The target is a DUF4948 domain-containing protein from Bacteroidales.

Target sequence: MRKYIPILMWTALLLAAGCGAPPVPPSDEEMTRHFLAHEAAFETLREVIARCPYGMYYPAYDTQDTACLKGISTEDRHRLDSLLAAISCERVFYYGKEAKKEAIKKSGWDGQDTTYTSFSIPYFSHGYSIGGTSKDFVYDPGLKSHPDGHVTEHGDLNEIYRRAYNDTTLYKRIKGDWYIQLEHDN

Starting binder sequence: MRFQKSFRLPNKPGIKVRFILVTDPKDPGDFVIGVKVTKRDPKSKDTISEKELESLLDFFLFLFPRRL

Modelled complex:
Amino acid sequence: MRKYIPILMWTALLLAAGCGAPPVPPSDEEMTRHFLAHEAAFETLREVIARCPYGMYYPAYDTQDTACLKGISTEDRHRLDSLLAAISCERVFYYGKEAKKEAIKKSGWDGQDTTYTSFSIPYFSHGYSIGGTSKDFVYDPGLKSHPDGHVTEHGDLNEIYRRAYNDTTLYKRIKGDWYIQLEHDN
Amino acid sequence: MRFQKSFRLPNKPGIKVRFILVTDPKDPGDFVIGVKVTKRDPKSKDTISEKELESLLDFFLFLFPRRL
């Protein structure tokens, strides 16, 4: 009896946690608090990844494709792992000047720099196929000068996107050039 | 894993193009690519040609060369 009680409790907790509504993204307030509590780590992470050849890093749980790791020194990989753990995140993306130049050269795209986010750290993601919701920390010094950089001043992005009929990209400012980005695709 | 990026064409400010790449980290040959073109200005007559879209898709994919 004693050896079944712990197993049943763990099973019941897992089943209860896994049943019900789909996961809800963290609130804007939670993400803002999280960023401010770890601001130095976010800034250091941005600096470290900027030195990597393509500015991309995600954990090595992708055991089938390690090519992204070959461009990152062992020292920088350890730093990135430590920084990502400190901020409770798994990945970071940085679309640096060299990555853009190579992509332009190979694609034949005319070199027009779009207003895409320079640096992003996924924080929440849920969905299937091409539909779903993501909520990320982004650093984008160009966003505030972009004419359709839609920065929300009031209300939680979670509530705003649920009222949208179509696909949505929303931003809320945290501090300086750091933003919360919510993207929802039906 | 899910990757997405939105782009604007400099000569077509009335539209936005978003790419979504969904990969299986354990099988990099198994992926789905979604492309969505959205009007930023409902009154705009801007559209994306097939050639423009193909070039922009190639640009997007070359930003993530290790995932394919």

None of these binders has been made or tested; every structure and binding effect is a prediction.

Does swapping the binder's Arg67 to Thr weaken its interaction with the target?

Result: No, the predicted interaction is essentially unaffected. Arg67, in the binder's tail, only grazes target Tyr58 and Asp62, and Thr makes no lasting contact. The long, charged side chain seems to contribute little in this pose. The starting design remains the current lead.

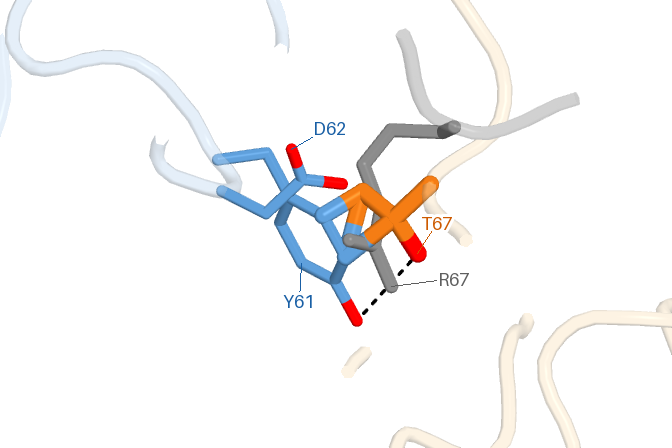
Arg67 to Thr near target Tyr61 and Asp62, overlaid on the new pose, with the old side chain gray, the new one orange and target residues blue. Dashes in these pictures mark polar contacts in a single prediction; the text counts only contacts that most of the models share.

In which direction does affinity move when the binder takes Lys5 to Leu, Ser6 to His and Pro10 to Ile?

Result: Upward; affinity likely rises. In the first strand, Ser6 hardly reaches the target, whereas His6 lies against target Asp148, Thr169 and Glu183 and hydrogen bonds to Glu183. In the next loop, Ile10 meets target Asp113, where proline had no stable partner. Leu5, like the lysine, only brushes target Tyr95 and Thr117. The added contacts plausibly help, though no swap can be credited alone. This mutant becomes the current lead.

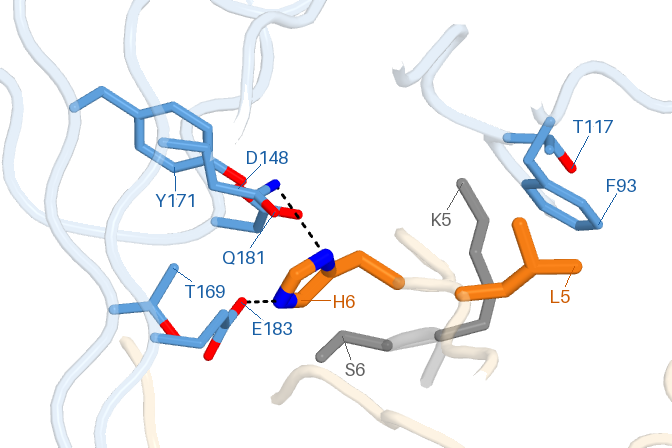
Ser6 to His and Lys5 to Leu, with target residues including Thr117, Asp148, Thr169 and Glu183.

Do Lys36 to Ala and Arg67 to Asp strengthen the binder's hold on the target?

Result: No, predicted binding gets weaker. Lys36, on the third strand, forms salt bridges with target Asp167 and Asp185. Alanine, short and uncharged, loses both, and the binder changes position. Neither residue at binder position 67 engages the target, so the missing lysine is the likelier cause. Both swaps are dropped.

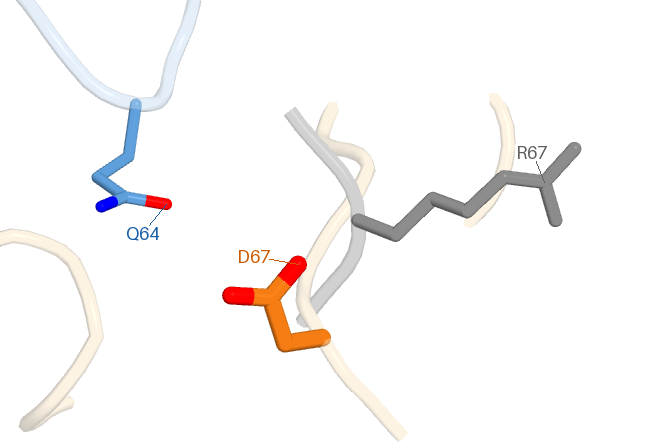
Arg67 to Asp near target Gln64, with the old binder overlaid on the new pose.

With Gly34 to Phe, Lys36 to Ser and Phe64 to Trp, does the binder become less sticky toward the target?

Result: Yes, it is predicted to be less sticky. Phe34, on the third strand, gains contact with target Ile130, but Ser36 gives up the salt bridges to target Asp167 and Asp185. In the helix, Trp64 only skims target Met56, which Phe64 rested against. This second loss without Lys36 suggests that the acidic patch wants a positive partner. The current lead stands.

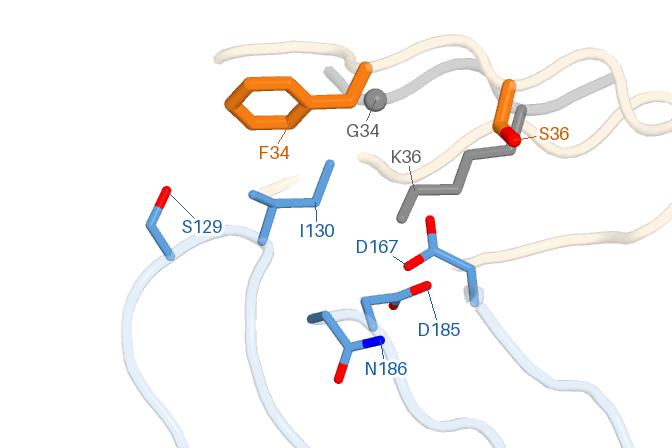
Lys36 to Ser and Gly34 to Phe, with target Ser129, Ile130, Asp167, Asp185 and Asn186.

Do the binder swaps Phe3 to Met, Arg8 to Phe and Gly34 to Tyr weaken the interaction?

Result: Yes, the modelled interaction weakens. The binder repositions, and first-strand residue 3 trades target Met56 for Tyr61 and Phe93. In the loop, Phe8 lies against target Tyr116 and Thr117 but cannot keep arginine's salt bridges to Asp140 and Asp148. Tyr34 adds a hydrogen bond to target Ser129 and contact with Ile130. With so much rearranged, the cause is unclear. None of the swaps is kept.

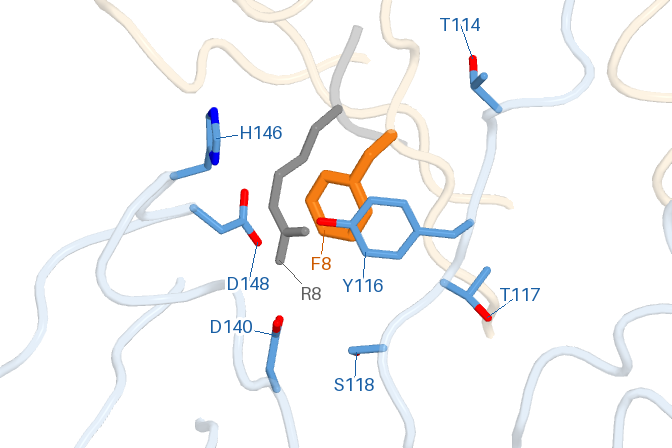
Arg8 to Phe, with target residues including Tyr116, Thr117, Asp140 and Asp148.

Which way does Arg66 to Lys in the binder shift affinity?

Result: Neither way; affinity is likely unchanged. This tail arginine leans on target Ala67, and lysine makes fainter contact there. The swap preserves the positive charge and disturbs only a small contact, which may explain the tolerance. The current lead keeps Arg66.

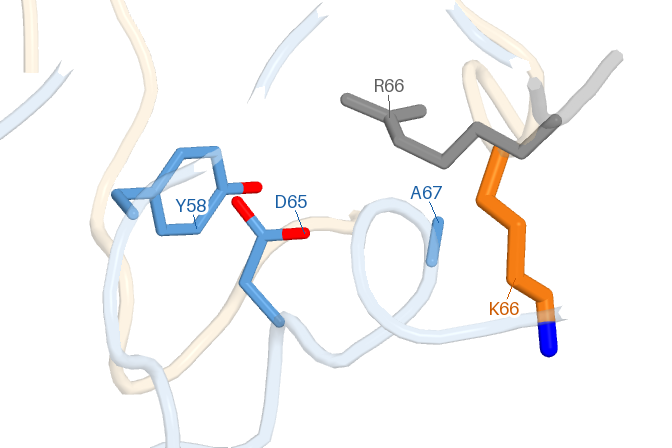
Arg66 to Lys beside target Tyr58, Asp65 and Ala67.

Does the binder hold on more strongly with Arg18 to Asp, Phe62 to Leu and Phe64 to Leu?

Result: No, predicted binding gets much weaker. The mutant cannot be placed reliably, so only the old contacts can guide us. Arg18, on the second strand, pairs with target Glu183 and Asp185, which would be expected to repel an aspartate. In the helix, Phe62 covers target Ala103, Lys106 and Ser107, while Phe64 meets target Met56. Charge reversal is a plausible cause, as is the smaller side chain at 62. The mutant is discarded.

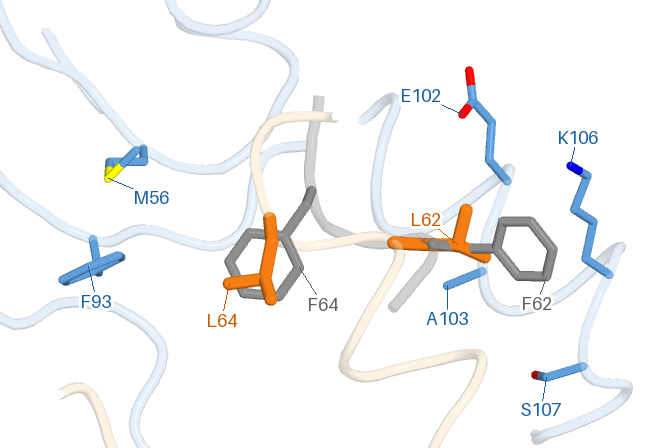
Phe62 to Leu and Phe64 to Leu, with target residues including Met56, Ala103, Lys106 and Ser107.

Does Phe59 to Tyr make the binder less sticky?

Result: No, it is computed to be about equally sticky. Phe59 projects from the binder's helix toward target Lys100, Ala103, Ile104 and Trp109. Tyrosine keeps target Ala103 and Ile104, leaves the other two and picks up Tyr116. Retaining an aromatic ring appears sufficient on this largely hydrophobic patch, and the hydroxyl brings no evident benefit. Phe59 stays.

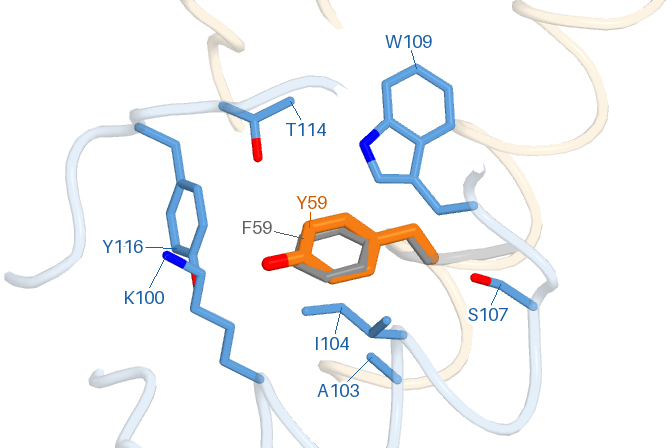
Phe59 to Tyr among target residues including Lys100, Ala103, Ile104, Trp109 and Tyr116.

Do Leu56 to Met and Phe64 to Val, both in the binder's helix, weaken the interaction?

Result: No, the predicted interaction tightens. The new methionine sits against target Trp109, as leucine did, while Val64 lets go of target Met56. The binder resettles: its Phe7 reaches target Trp109, and its Arg8 and Ile10 form backbone hydrogen bonds with target Asp113 and Gly111. The gain may come from this new seating, since the swapped side chains add no partners. This mutant is now the current lead.

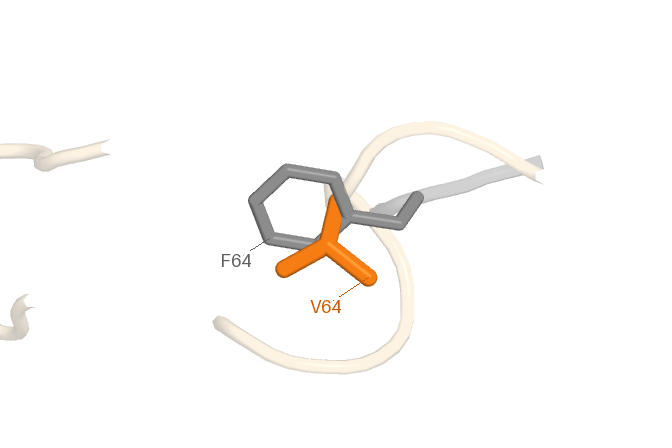
Phe64 to Val, with the old binder overlaid on the new pose and no target residue near enough to draw.

Where does affinity go with the binder swaps Gln4 to His, Pro25 to Met and Pro65 to Phe?

Result: Neither up nor down; affinity likely holds steady. His4, in the first strand, hydrogen bonds to target Glu183, where glutamine made only glancing contacts. Met25, in a loop, reaches target Thr63. However, residue 65 at the helix end loses target Tyr57, and the backbone bonds to target Asp113 and Gly111 disappear as the binder moves. Gains and losses seem to cancel, and the current lead is retained.

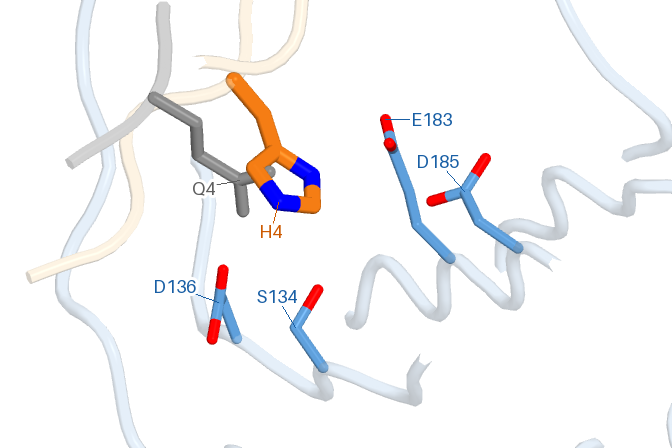
Gln4 to His near target Ser134, Asp136, Glu183 and Asp185.

Does His6 to Thr strengthen the binder's grip?

Result: Yes, it strengthens predicted binding. Threonine preserves the hydrogen bond to target Glu183, although histidine's broader contact there and its backbone bond to target Tyr95 are lost. As the binder adjusts, its Met1, Leu5 and Phe7 gain contact with target Tyr58, Tyr116 and Thr114, respectively. Threonine is compact and favors strands, so it may seat this strand better while still supplying a polar group. The swap joins the current lead.

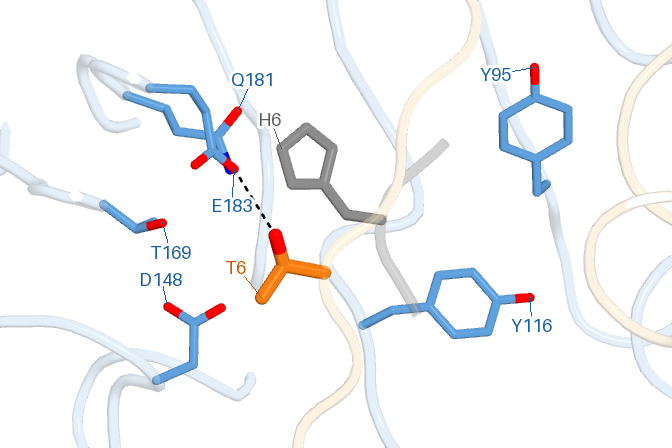
His6 to Thr, with target residues including Tyr95, Tyr116, Thr169 and Glu183.

Is the binder less sticky with the helix swaps Met56 to Phe, Phe62 to Leu and Leu63 to Lys?

Result: Yes, it is predicted to be far less sticky. Phe56 loses target Trp109, and Leu62 leaves target Ala103, Lys106 and Ser107. Leu63 nestles among target Tyr95, Ala99, Ala103 and Tyr116, but Lys63 instead lies by target Tyr57 and pairs with Asp65. The helix has left its patch, perhaps because a charge fits poorly in those nonpolar surroundings, though any of the swaps could contribute. All are dropped.

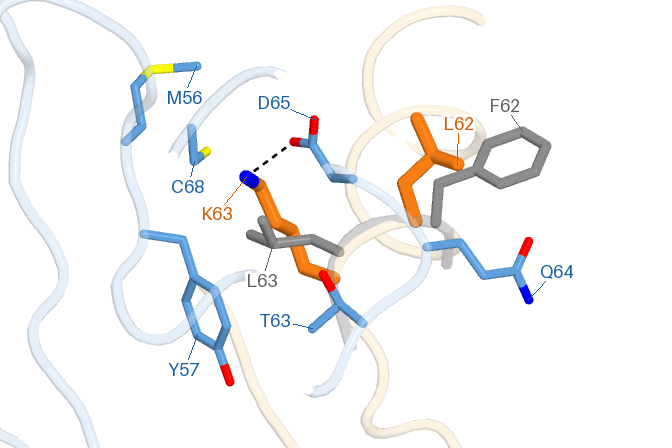
Leu63 to Lys and Phe62 to Leu, overlaid on the new pose, with target residues including Tyr57, Thr63, Gln64 and Asp65.

Do the binder swaps Ser55 to Val, Phe59 to Glu and Arg67 to Glu weaken the interaction?

Result: Yes, the predicted interaction weakens sharply, and no dependable binding arrangement emerges. In the current lead, Ser55 in the helix adjoins target Trp109, Phe59 fits among target Lys100, Ala103, Ile104, Trp109 and Tyr116, and Arg67 has no fixed partner. Burying a carboxylate in place of the ring would be costly, making Glu59 the main suspect. The current lead is unchanged.

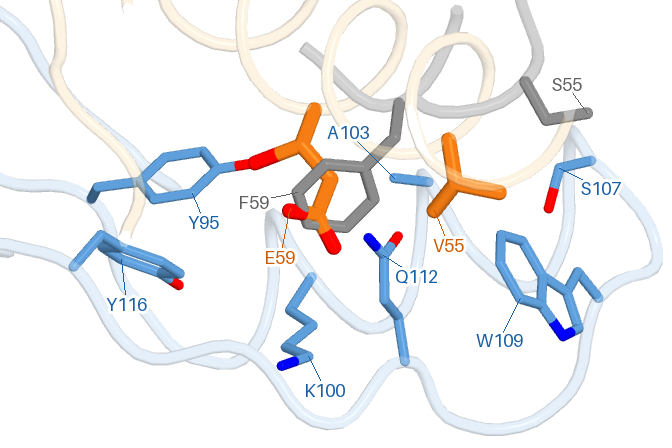
Phe59 to Glu and Ser55 to Val, with target residues including Lys100, Ala103, Trp109 and Tyr116.

In which direction do Phe3 to Pro, Val32 to Phe and Glu52 to Ile shift the binder's affinity?

Result: Downward; affinity likely drops steeply. The mutant's placement is too uncertain to read contacts from. Beforehand, Phe3 rests on target Met56 and Phe93, third-strand Val32 meets target Ile130, and Glu52 in the helix just brushes target Trp109. Proline removes both a ring and a backbone hydrogen-bond donor, so it could disrupt the first strand, and Phe32 might crowd its site. Nothing is carried forward.

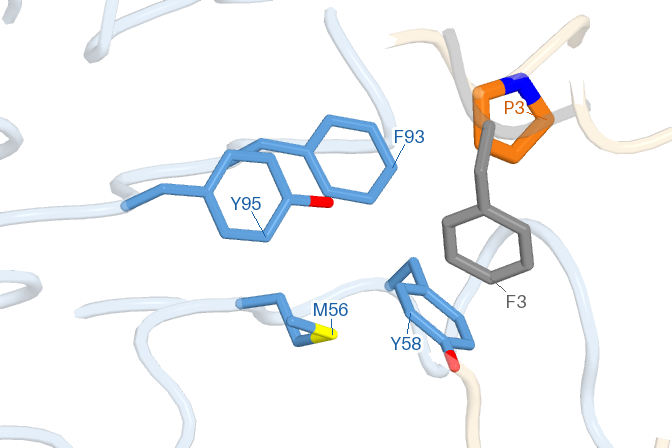
Phe3 to Pro, overlaid on the earlier design's pose, with target Met56, Tyr58, Phe93 and Tyr95.

Do Ile10 to Lys, Thr38 to Glu and Pro65 to Met strengthen the binder's hold?

Result: Yes, modelled binding strengthens. Thr38, on the third strand, has no regular partner, but the longer glutamate reaches target Asp167, Thr168 and Thr169 and hydrogen bonds to both the backbone and side chain of Thr169. Lys10 keeps isoleucine's contacts with target Asp113, while Met65 loses proline's contact with target Met56. Binder Lys16 gains a salt bridge to target Asp148, and binder Lys36 loses its bridge to Asp185. Glu38 is an appealing explanation, but is not tested alone. This mutant becomes the current lead.

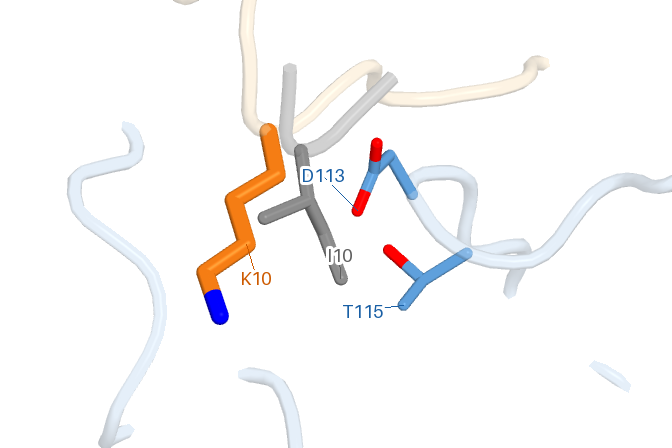
Ile10 to Lys beside target Asp113 and Thr115.

With Arg8 to Tyr, Val22 to Glu and Arg40 to Leu, does the binder become less sticky?

Result: Yes, much less sticky in the prediction. Tyr8 keeps the backbone bond to target Thr115, but loses arginine's side-chain bonds to Thr115, Thr117 and Tyr171, and its link to Asp140 becomes a plain hydrogen bond. Loop residue Leu40 cannot form arginine's salt bridge with target Asp148. Glu22, on the second strand, presses against target Ser129, and binder Arg2 loses its bonds to the backbone there as the complex rearranges. The blame cannot be apportioned, and the swaps are dropped.

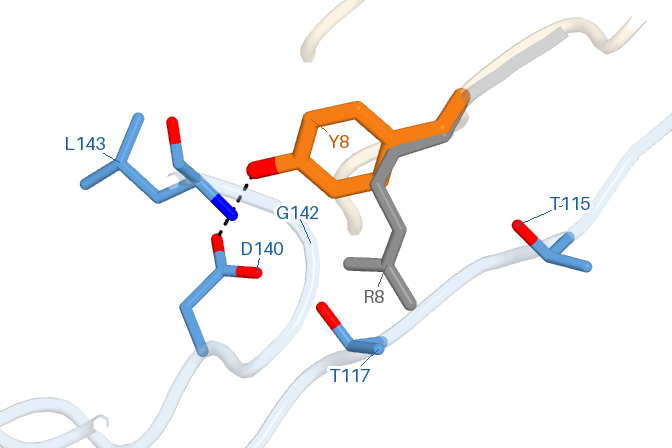
Arg8 to Tyr, overlaid on the new pose, with target residues including Thr115, Thr117, Asp140 and Gly142.

Do Arg8 to Ala and Arg67 to His in the binder weaken the interaction?

Result: No, the computed interaction is essentially unaffected. Ala8 retains only the backbone bond to target Thr115. Arg67 now lies against target Tyr54, Met56, Ala67 and Cys68; histidine keeps those contacts but loses the hydrogen bond to Tyr58 and the salt bridge to Asp65. Both arginines therefore seem less important than their contacts suggest. The earlier losses with aromatic residues at position 8 may reflect their bulk or the accompanying swaps. The current lead stays.

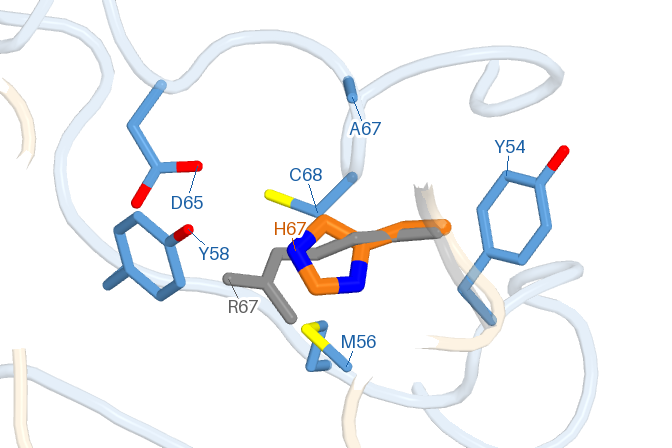
Arg67 to His, with target Tyr54, Met56, Tyr58, Asp65, Ala67 and Cys68.

Which way does the binder's affinity move with Phe59 to Ala and Arg67 to Met?

Result: Downward; affinity likely falls a long way. Ala59 still meets target Ala103 and Trp109 but cannot reach Lys100, Ile104 or Tyr116. Met67 moves to lie against target Met56, Tyr57 and Tyr95, giving up the salt bridge to Asp65. Since binder position 67 tolerates threonine and histidine, the missing ring at 59 is the likelier cause. Neither swap is kept.

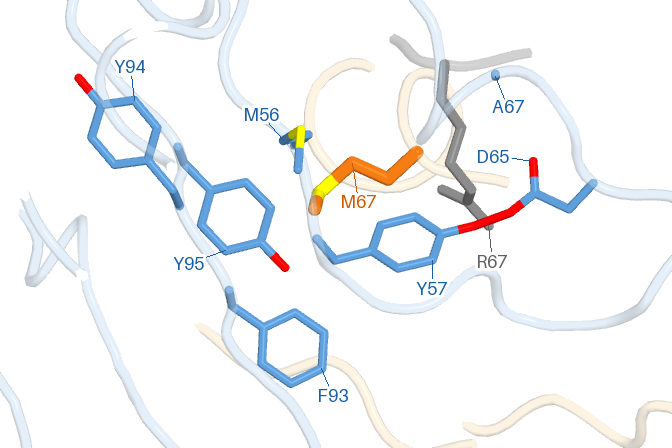
Arg67 to Met, with target residues including Met56, Tyr57, Asp65 and Tyr95.

The best design overall is the current lead, predicted to bind far better than the start and with a confidently modelled interface. It carries Lys5 to Leu, Ser6 to Thr (by way of His), Pro10 to Lys (by way of Ile), Thr38 to Glu, Leu56 to Met, Phe64 to Val and Pro65 to Met.

Final binder sequence: MRFQLTFRLKNKPGIKVRFILVTDPKDPGDFVIGVKVEKRDPKSKDTISEKELESMLDFFLFLVMRRL

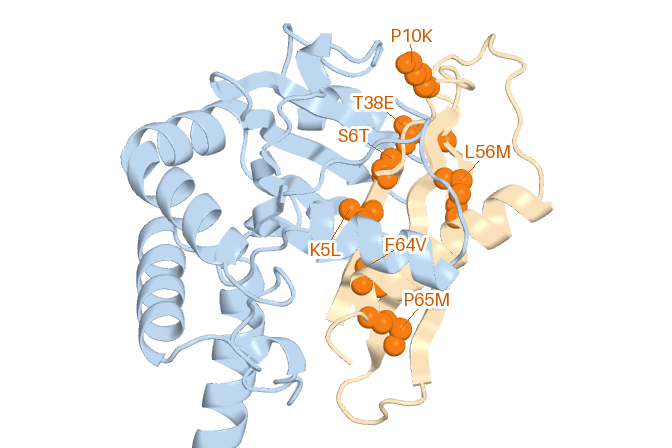
The whole final complex, with the target pale blue, the binder pale orange and side chains that differ from the start as orange spheres.

For this target, the predictions favor a binder helix with a nonpolar face: an aromatic ring at 59, with Met56, Phe62 and Leu63, covering the patch around target Ala103, Ile104, Trp109 and Tyr116. On the first strand, they favor Phe3 against target Tyr58 and Phe93, and a compact threonine at 6 bonding to target Glu183. They also favor positive side chains at binder positions 18, 36 and 40, facing target Glu183, Asp185, Asp167 and Asp148, and a glutamate at 38 that reaches target Thr169. Binder positions 8, 66 and 67 allow some substitution.

The predictions argue against charge at binder positions 59 and 63, smaller side chains at 59 and 62, proline at 3, and removing or reversing the positive charges at 18, 36 and 40. These cautions come from mutants with several swaps, so they remain inferences.